# Substitutions in a nanobody designed against a DUF1330 protein

The target is a DUF1330 domain-containing protein from Alphaproteobacteria: MSKGYVVALLKLTNKEHFVNDYATKVPAIIEEFGGRIVARTPNAHFREGKEFSLHVVVEFDDFEKGKEMMNSEKFKTIQEFRRANTDEDNSSFMLLEGGDTIS

The starting nanobody, 122 residues long: QVQLVESGGGLVQAGASLRLSCAASGSIDDFGAYVMGWYRQAPGKQRELVAAIYSGNGKTNYADSVKGRFTISRDRAKNMVYLQMNSLKPEDTAVYYCNFAAFRGDELYRSWGQGTQVTVSS

The two are predicted to dock like this:
């Protein structure tokens, strides 16, 4: 099985709502599917390119669990709270399969 | 509990407009943030999100297939959500469901209306 990674690079439009409606609740959903937040920080110690308000990396031991989370009713719901409080055009949110898939 | 009642569906010609309404009642005020919106399900297809509106700032989200043609709006005082559907196409034919979703603690609460049929003839 391959690992899974959520990478989120977010420009926040309302920090208070983002925290209250999304950030405080989403860790429990991630844990339910066997994931863990391995980085969540406003600070980038090295940066080339675009700036973001918050940088998040989530790791799953099993990529399939990451896909299950993405398709779950809880996650589909809470991501609307994230979208509402971020600048979607200048943010990125993705689920990646671990390993090197370019050859 | 939150109850949802849709209205406004019907049979129309391609290019026409319809406005769907959803009345929400019950314990809406028991929730902090919530999302209301519209889903649709055509025969033989999965139910898909059409449009959603966030309770806090009223920010909207649309499926790509309806952007520029459909507009979701709300009347907060009456707990009403509307879907204005313009430039209707036969592909928009489906049962349209109103949806309410929120978290109570860590638990998801979701409520659905019974649906309203929209049929667009060519």
């Amino acid at each position: 099985m391959s690992k899974g990674y959520v990478v989120a690079l977010l420009k926040l439009t309302n920090k208070e709502h983002f925290v209250n409606d999304y950030a405080t609740k989403v860790p429990a959903i991630i844990e339910e599917f066997g994931g863990r937040i391995v980085a969540r920080t406003p600070n980038a110690h090295f940066r080339e390119g675009k700036e973001f308000s918050l940088h998040v990396v989530v790791e799953f031991d099993d990529f399939e669990k990451g896909k299950e989370m993405m398709n779950s009713e809880k996650f589909k719901t809470i991501q609307e709270f994230r979208r509402a409080n971020t600048d979607e055009d200048n943010s990125s949110f993705m689920l990646l399969e671990g390993g090197d898939t370019i050859s | 509990q939150v109850q949802l009642v849709e209205s406004g569906g019907g049979l129309v010609q391609a290019g026409a407009s319809l406005r769907l309404s959803c009345a929400a009642s019950g314990s809406i005020d028991d929730f902090g943030a919530y999302v209301m919106g519209w889903y649709r399900q055509a025969p033989g297809k999965q139910r898909e999100l059409v449009a959603a509106i966030y309770s806090g700032n009223g920010k909207t989200n649309y499926a790509d297939s309806v952007k520029g043609r459909f507009t979701i709006s709300r009347d907060r005082a009456k707990n009403m959500v509307y879907l204005q559907m313009n430039s209707l196409k036969p592909e928009d034919t489906a049962v349209y469901y109103c949806n309410f979703a929120a978290f109570r603690g860590d638990e998801l609460y979701r409520s659905w209306g019974q649906g309203t049929q929209v049929t667009v003839s060519s």

The site is mostly helical, with the three CDR loops meeting the target around Asp21 to Ile29 and Glu73 to Asn85. Nothing here is measured: structures and binding effects alike are computational predictions. Numbering runs sequentially along each chain, without an antibody scheme. Every substitution is in the binder, and each round is compared with the working design, the best so far.

## Round 1: histidine in place of Lys59, aspartate in place of Asn61, lysine in place of Arg110

In CDR2, Lys59 hydrogen-bonds to the backbone of target Arg83 and Thr86, and Asn61 to target Glu80. In CDR3, Arg110 pairs with target Glu73 and hydrogen-bonds to Thr77. The variant shows improved predicted binding and becomes the working design.

His59 rests against target Arg83 and Ala84 and hydrogen-bonds to Glu88. Asp61 forms a salt bridge with Arg83, though near the like-charged Glu80 and Glu88, and Lys110 keeps only the Glu73 bridge. The new polar pairings may help, but their shares cannot be separated.

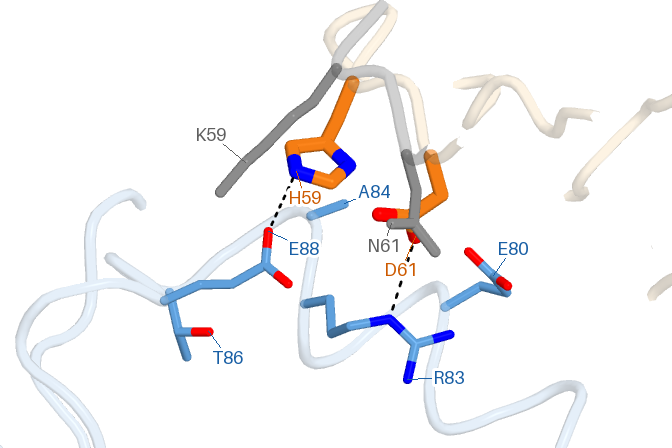
Histidine in place of Lys59 and aspartate in place of Asn61 near target Glu80, Arg83 and Glu88, with old side chains gray, new ones orange and target residues blue. Each close-up shows one of several predicted models, with close polar atoms joined by dashes; the text follows the consensus of the predictions, so the two can differ.

## Round 2: tyrosine in place of Asp61, asparagine in place of Ala101, tyrosine in place of Phe103

Asp61 bridges to target Arg83. In CDR3, Ala101 grazes target Thr77 and Phe81, while Phe103 nestles among Ile29, Lys74, Thr77, Ile78 and Phe81. Together the substitutions sharply weaken predicted binding and are dropped.

Asn101 sits closer to the target, but Tyr61 cannot form the salt bridge, and Tyr103 loses target Ile29, Lys74 and Thr77. Either loss could contribute.

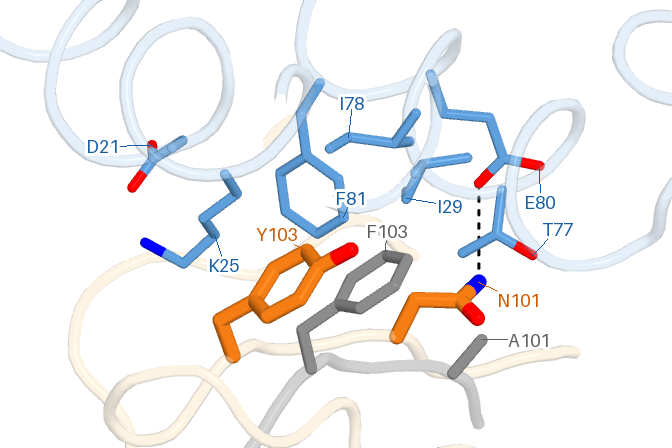
Tyrosine in place of Phe103 and asparagine in place of Ala101 near target Ile29, Thr77 and Phe81.

## Round 3: arginine in place of Gly32

Gly32, in CDR1, has no lasting contact with the target. With arginine there, the modelled binder plausibly binds about as well, and glycine stays.

Arg32 hydrogen-bonds to the backbone of target Asn20 and forms a salt bridge with Asp21. The cost of ordering and desolvating a flexible side chain may cancel the gain.

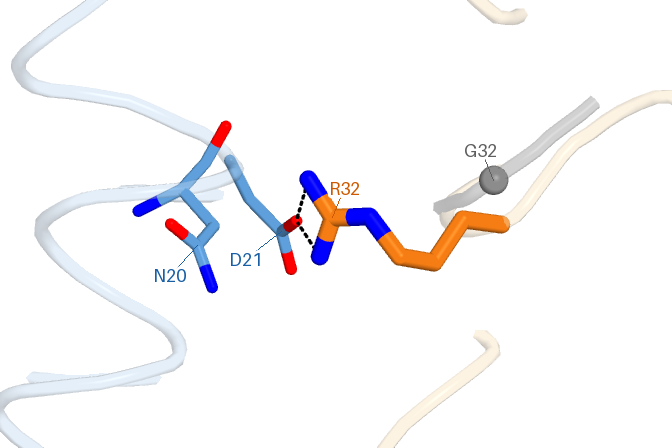
Arginine in place of Gly32 near target Asn20 and Asp21.

## Round 4: arginine in place of Lys110

Lys110 pairs with target Glu73. Predicted binding is essentially unchanged relative to the working design, which keeps lysine.

Arginine holds the bridge and restores the hydrogen bond to target Thr77. Either positive side chain seems to serve, so this position probably did not drive the first round's gain.

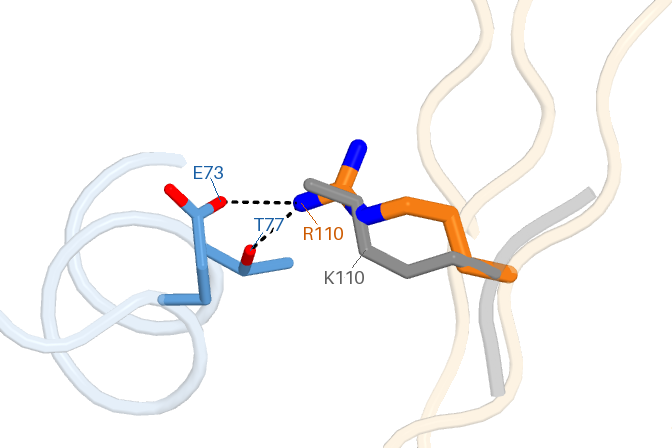
Arginine in place of Lys110 near target Glu73 and Thr77.

## Round 5: alanine in place of Leu108

Leu108, in CDR3, lies against target Glu73, Lys74 and Thr77. The alanine variant shows greatly reduced predicted binding and is set aside.

The complex has no reliably modelled arrangement, so new contacts cannot be read. Leucine probably covers the carbon-rich parts of these polar side chains, which a methyl group cannot reach.

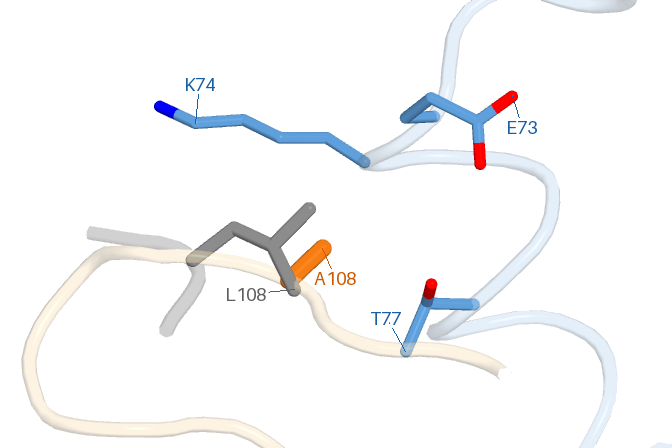
Alanine in place of Leu108 near target Glu73, Lys74 and Thr77.

## Round 6: aspartate in place of Leu108

The same leucine, beside target Glu73 and Lys74, gives way to an acid. Aspartate severely weakens predicted binding, and leucine stays.

Again the model settles on no dependable placement. Any attraction to target Lys74 may be outweighed by lost nonpolar contact and repulsion from Glu73.

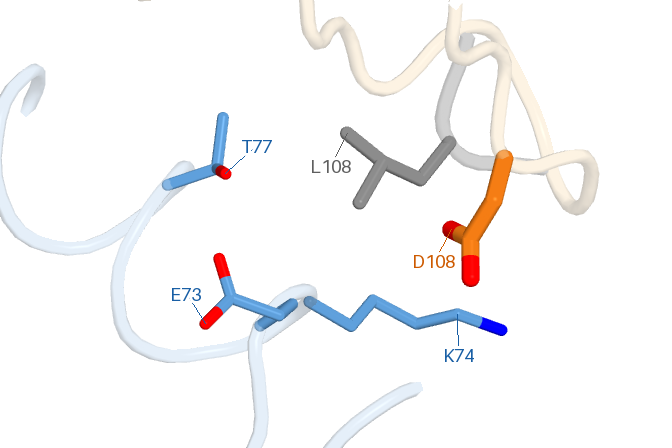
Aspartate in place of Leu108 near target Glu73, Lys74 and Thr77.

## Round 7: histidine in place of Tyr54

Tyr54, in CDR2, hydrogen-bonds to target Asp21 and Asn85 while leaning on Phe81 and Ala84. With histidine there, the modelled binder plausibly binds worse, so tyrosine remains.

His54 still touches target Phe81 and Ala84 but makes neither hydrogen bond, probably because it is shorter. Binder Asp106 also loses its backbone bond to target Lys74.

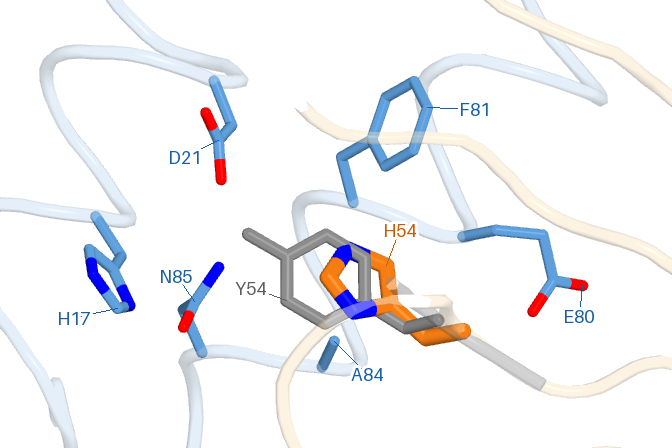
Histidine in place of Tyr54 near target Asp21, Phe81, Ala84 and Asn85.

## Round 8: tyrosine in place of Phe103, arginine in place of Lys110

Phe103 sits among target Ile29, Ile78, Phe81 and their neighbours, and Lys110 pairs with Glu73. Predicted binding is weaker than for the working design, and neither substitution is kept.

Arg110 again bonds to target Glu73 and Thr77. Tyr103 keeps most of its surroundings and hydrogen-bonds to the backbone of target Lys74, while binder Asp106 loses its own bond to that residue. Since Arg110 alone was neutral, tyrosine is the likely cause, its hydroxyl perhaps ill suited to a largely nonpolar pocket.

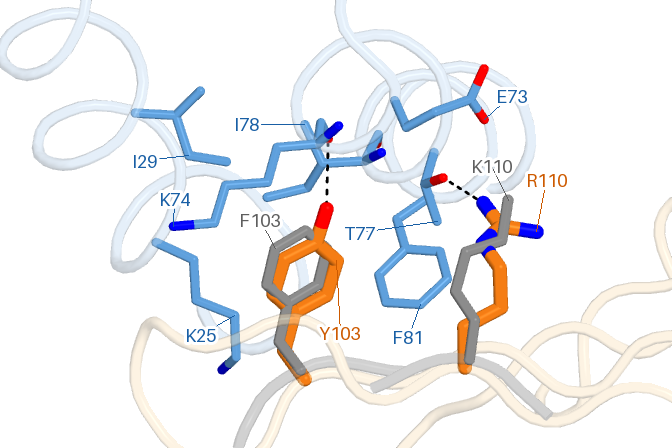
Tyrosine in place of Phe103 and arginine in place of Lys110 near target Ile29, Glu73, Lys74 and Phe81.

## Round 9: arginine in place of Tyr34, methionine in place of Phe103, lysine in place of Asp106

Tyr34, in CDR1, only brushes target Phe81. Phe103 occupies the pocket, and Asp106, in CDR3, bonds through its backbone to target Lys74. The variant shows far lower predicted binding and is discarded.

Arg34 stays peripheral, and Lys106 keeps the backbone bond and reaches target Ala28. Met103 touches only target Lys25 and Lys74. The vacated pocket is a plausible cause, though not an isolated one.

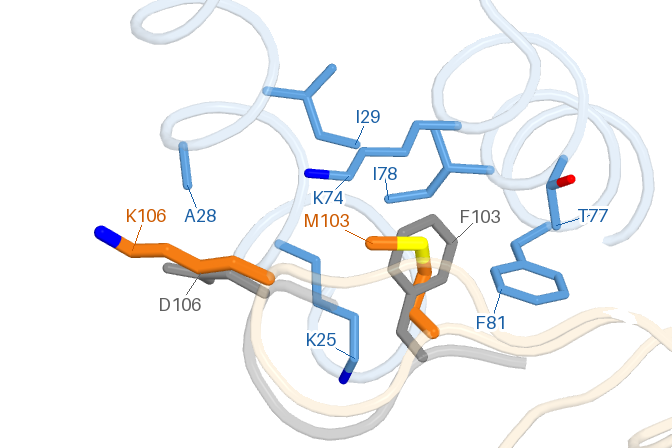
Methionine in place of Phe103 and lysine in place of Asp106 near target Lys25, Ala28, Lys74 and Phe81.

## Round 10: leucine in place of Ala33

Ala33, in CDR1, rests against target Asp21. Leucine greatly weakens predicted binding, and alanine stays.

Leu33 touches the same residue, so the contacts do not explain the drop.

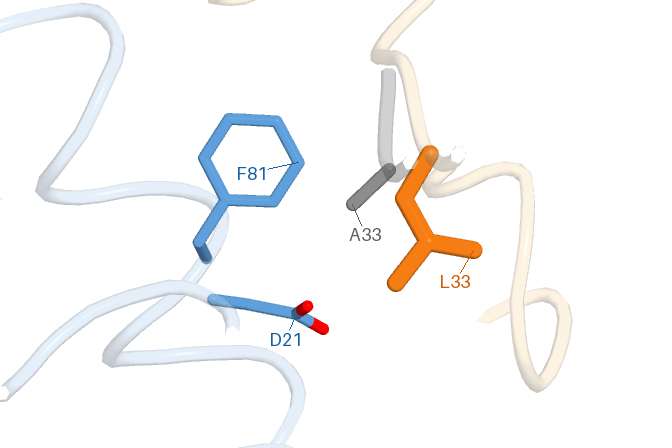
Leucine in place of Ala33 near target Asp21 and Phe81.

## Round 11: arginine in place of His59, isoleucine in place of Asp61, isoleucine in place of Leu108

His59 bonds to target Glu88, Asp61 bridges to Arg83, and Leu108 covers Glu73, Lys74 and Thr77. With all three replaced, the modelled binder plausibly binds much worse, and the working design stands.

Arg59 turns to target Thr13, Ile61 offers Arg83 only nonpolar contact, and Ile108 loses Lys74. Binder Tyr54 also loses its bond to target Asn85. New hydrogen bonds elsewhere apparently fail to compensate, and no single substitution can be blamed.

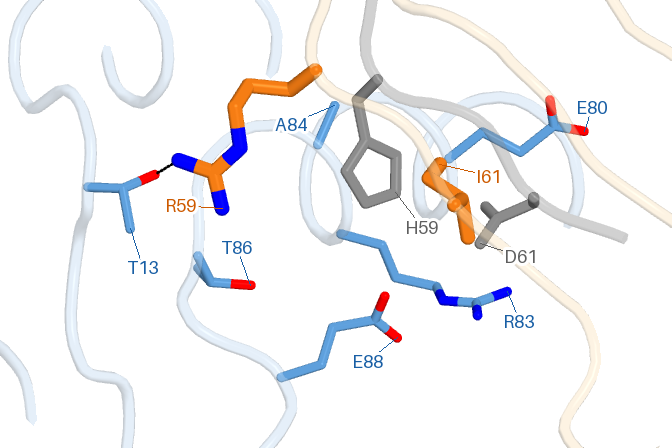
Isoleucine in place of Asp61 and arginine in place of His59 near target Thr13, Arg83 and Glu88.

## Round 12: leucine in place of Val35, threonine in place of Asp106

Val35, in CDR1, touches target Glu80 and Phe81, and Asp106 makes its backbone bond to Lys74. Predicted binding improves on the working design, and both substitutions carry forward.

Leu35 keeps the same partners, while Thr106 retains the bond and adds contact with target Ala28. Binder Asp61 is also no longer close to target Glu88. Fuller packing or reduced repulsion may help, but neither substitution is tested alone.

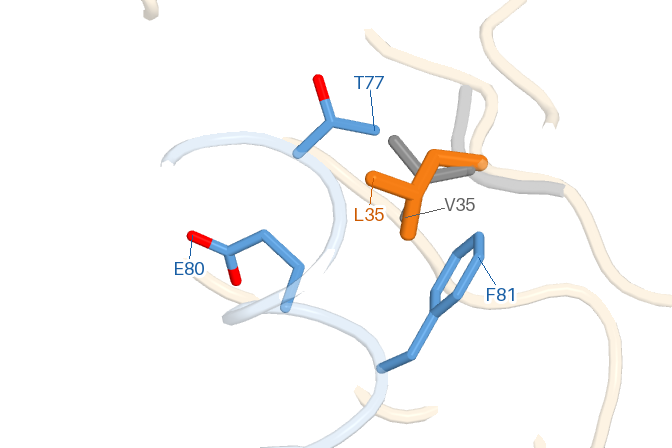
Leucine in place of Val35 near target Thr77, Glu80 and Phe81.

## Round 13: arginine in place of Ala33, tryptophan in place of Leu108

Ala33 now touches target Asp21 and Phe81, and Leu108 still covers Glu73, Lys74 and Thr77. The variant shows roughly unchanged predicted binding and is not adopted.

Arg33 bridges to target Asp21 and reaches His17. Trp108 keeps leucine's partners, but binder Thr106 loses its hold on target Ala28 and Lys74. Gains and losses may cancel. Position 108 seems to tolerate nonpolar bulk, and size alone is unlikely to explain the earlier Leu33 result.

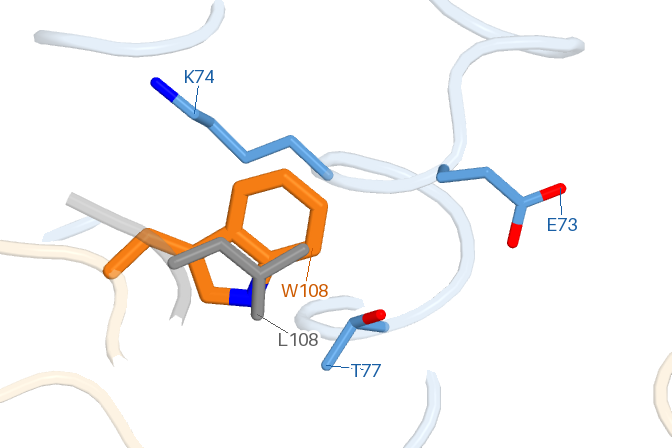
Tryptophan in place of Leu108 near target Glu73, Lys74 and Thr77.

## Round 14: isoleucine in place of Leu35, leucine in place of Phe103

Leu35 meets target Glu80 and Phe81, and Phe103 spans the pocket from Lys25 and Ile29 to Phe81. The pair markedly weakens predicted binding and is dropped.

Ile35 keeps both partners, whereas Leu103 loses target Ile29, Lys74 and Thr77, and binder Thr106 leaves target Ala28. Leucine may be too small to replace the flat ring, although Ile35 could share the cost.

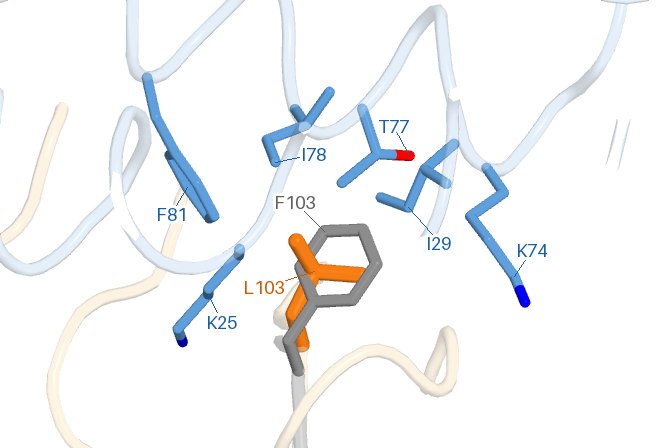
Leucine in place of Phe103 near target Lys25, Ile29, Ile78 and Phe81.

## Round 15: threonine in place of Tyr34, arginine in place of Tyr54, aspartate in place of His59

Tyr34 skims target Phe81, Tyr54 bonds to Asp21 and Asn85, and His59 rests on Ala84. With these substitutions, the modelled binder plausibly binds far worse, and none is kept.

Thr34 and Asp59 hardly reach the target. Arg54 pairs with target Glu80, abandoning Asp21, Phe81 and Asn85, and binder Asp61 loses its bridge to target Arg83. The combination seems to dismantle much of the CDR2 interface.

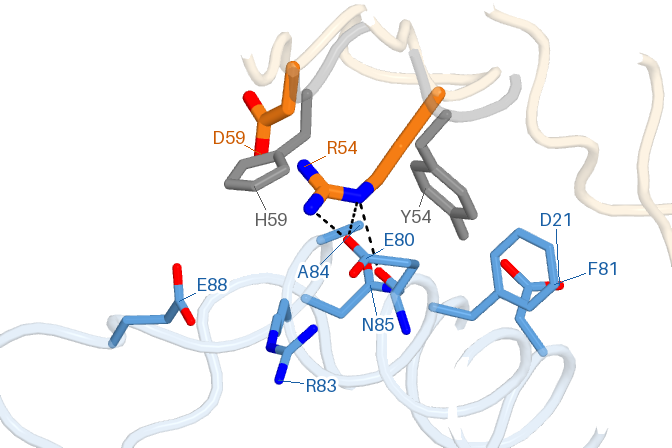
Arginine in place of Tyr54 and aspartate in place of His59 near target Asp21, Glu80, Ala84 and Asn85.

## Round 16: leucine in place of Tyr54

Tyr54 combines ring contact at target Phe81 and Ala84 with hydrogen bonds to Asp21 and Asn85. Predicted binding falls below that of the working design, which keeps tyrosine.

Like histidine, leucine preserves the first two contacts and loses both bonds. This suggests that tyrosine's reach and hydroxyl matter.

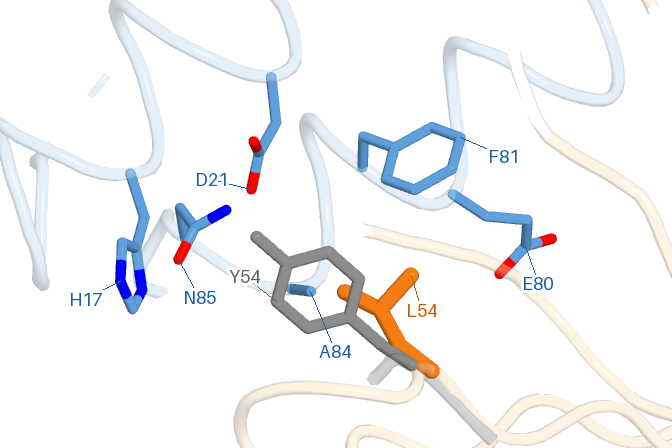
Leucine in place of Tyr54 near target Asp21, Phe81, Ala84 and Asn85.

## Round 17: lysine in place of Leu108

Leu108 lies across target Glu73, Lys74 and Thr77. The lysine variant shows greatly reduced predicted binding and is set aside.

No trustworthy docked arrangement emerges. With both charges faring badly here, the patch seems to favor an uncharged, nonpolar cover.

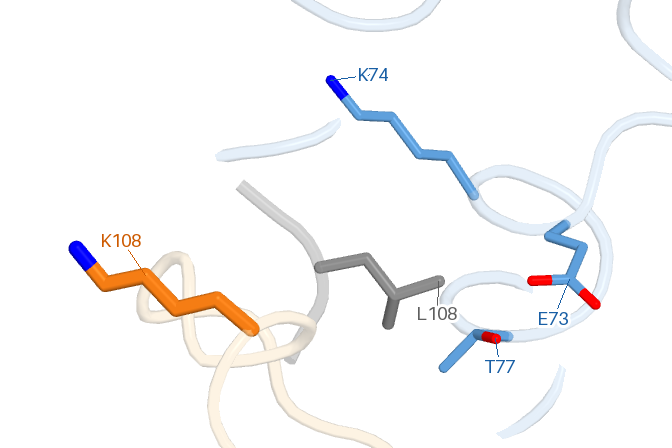
Lysine in place of Leu108, overlaid on the working design's pose, near target Glu73, Lys74 and Thr77.

## Round 18: arginine in place of Gly56

Gly56, in CDR2, makes only glancing contact with target His17. Arginine improves predicted binding and is kept.

Arg56 lies against target His17 and forms a salt bridge with Asp21, while binder Gly105 gains a backbone bond to target Lys25. Arginines at 32 and 33 also reached Asp21 without a net gain, so placement probably matters as much as charge.

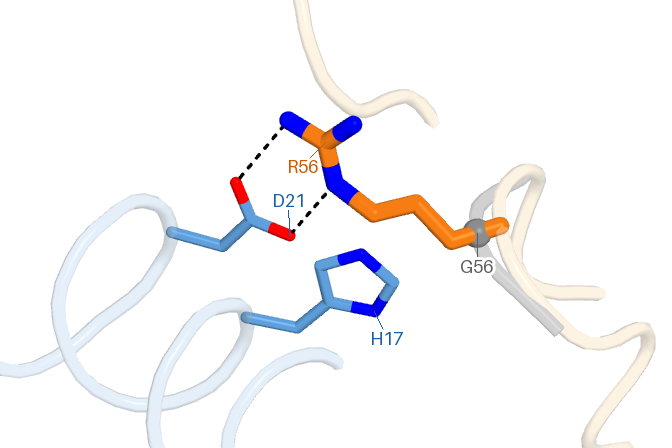
Arginine in place of Gly56 near target His17 and Asp21.

## The resulting design

The best design overall carries Leu35, Arg56, His59, Asp61, Thr106 and Lys110: QVQLVESGGGLVQAGASLRLSCAASGSIDDFGAYLMGWYRQAPGKQRELVAAIYSRNGHTDYADSVKGRFTISRDRAKNMVYLQMNSLKPEDTAVYYCNFAAFRGTELYKSWGQGTQVTVSS

Its interface is confidently modelled, and its predicted binding is far better than that of the starting nanobody.

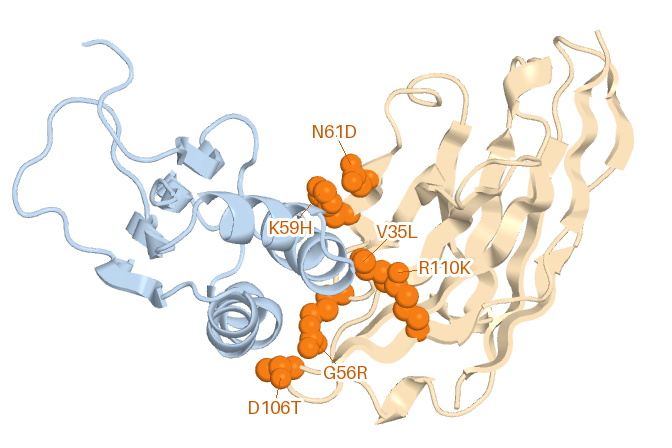
The whole final complex, with the target pale blue, the binder pale orange and side chains that differ from the start as orange spheres.

## What this target wants from a binder

The predictions favor three anchors. Phenylalanine at 103 fills the pocket around target Ile29, Ile78 and Phe81. A sizeable nonpolar side chain at 108, preferably leucine, covers target Glu73, Lys74 and Thr77. Tyrosine at 54 rests on target Phe81 while bonding to Asp21 and Asn85.

Around these, they favor arginine at 56 for target Asp21 and either lysine or arginine at 110 for Glu73. His59 with Asp61 near target Arg83, and Leu35 with Thr106, are supported only in combination.

They disfavor alanine or a charge at 108, leucine at 33, and every replacement tried at 54 or 103, although those at 103 always came with other substitutions. An added salt bridge or hydrogen bond does not by itself ensure better predicted binding.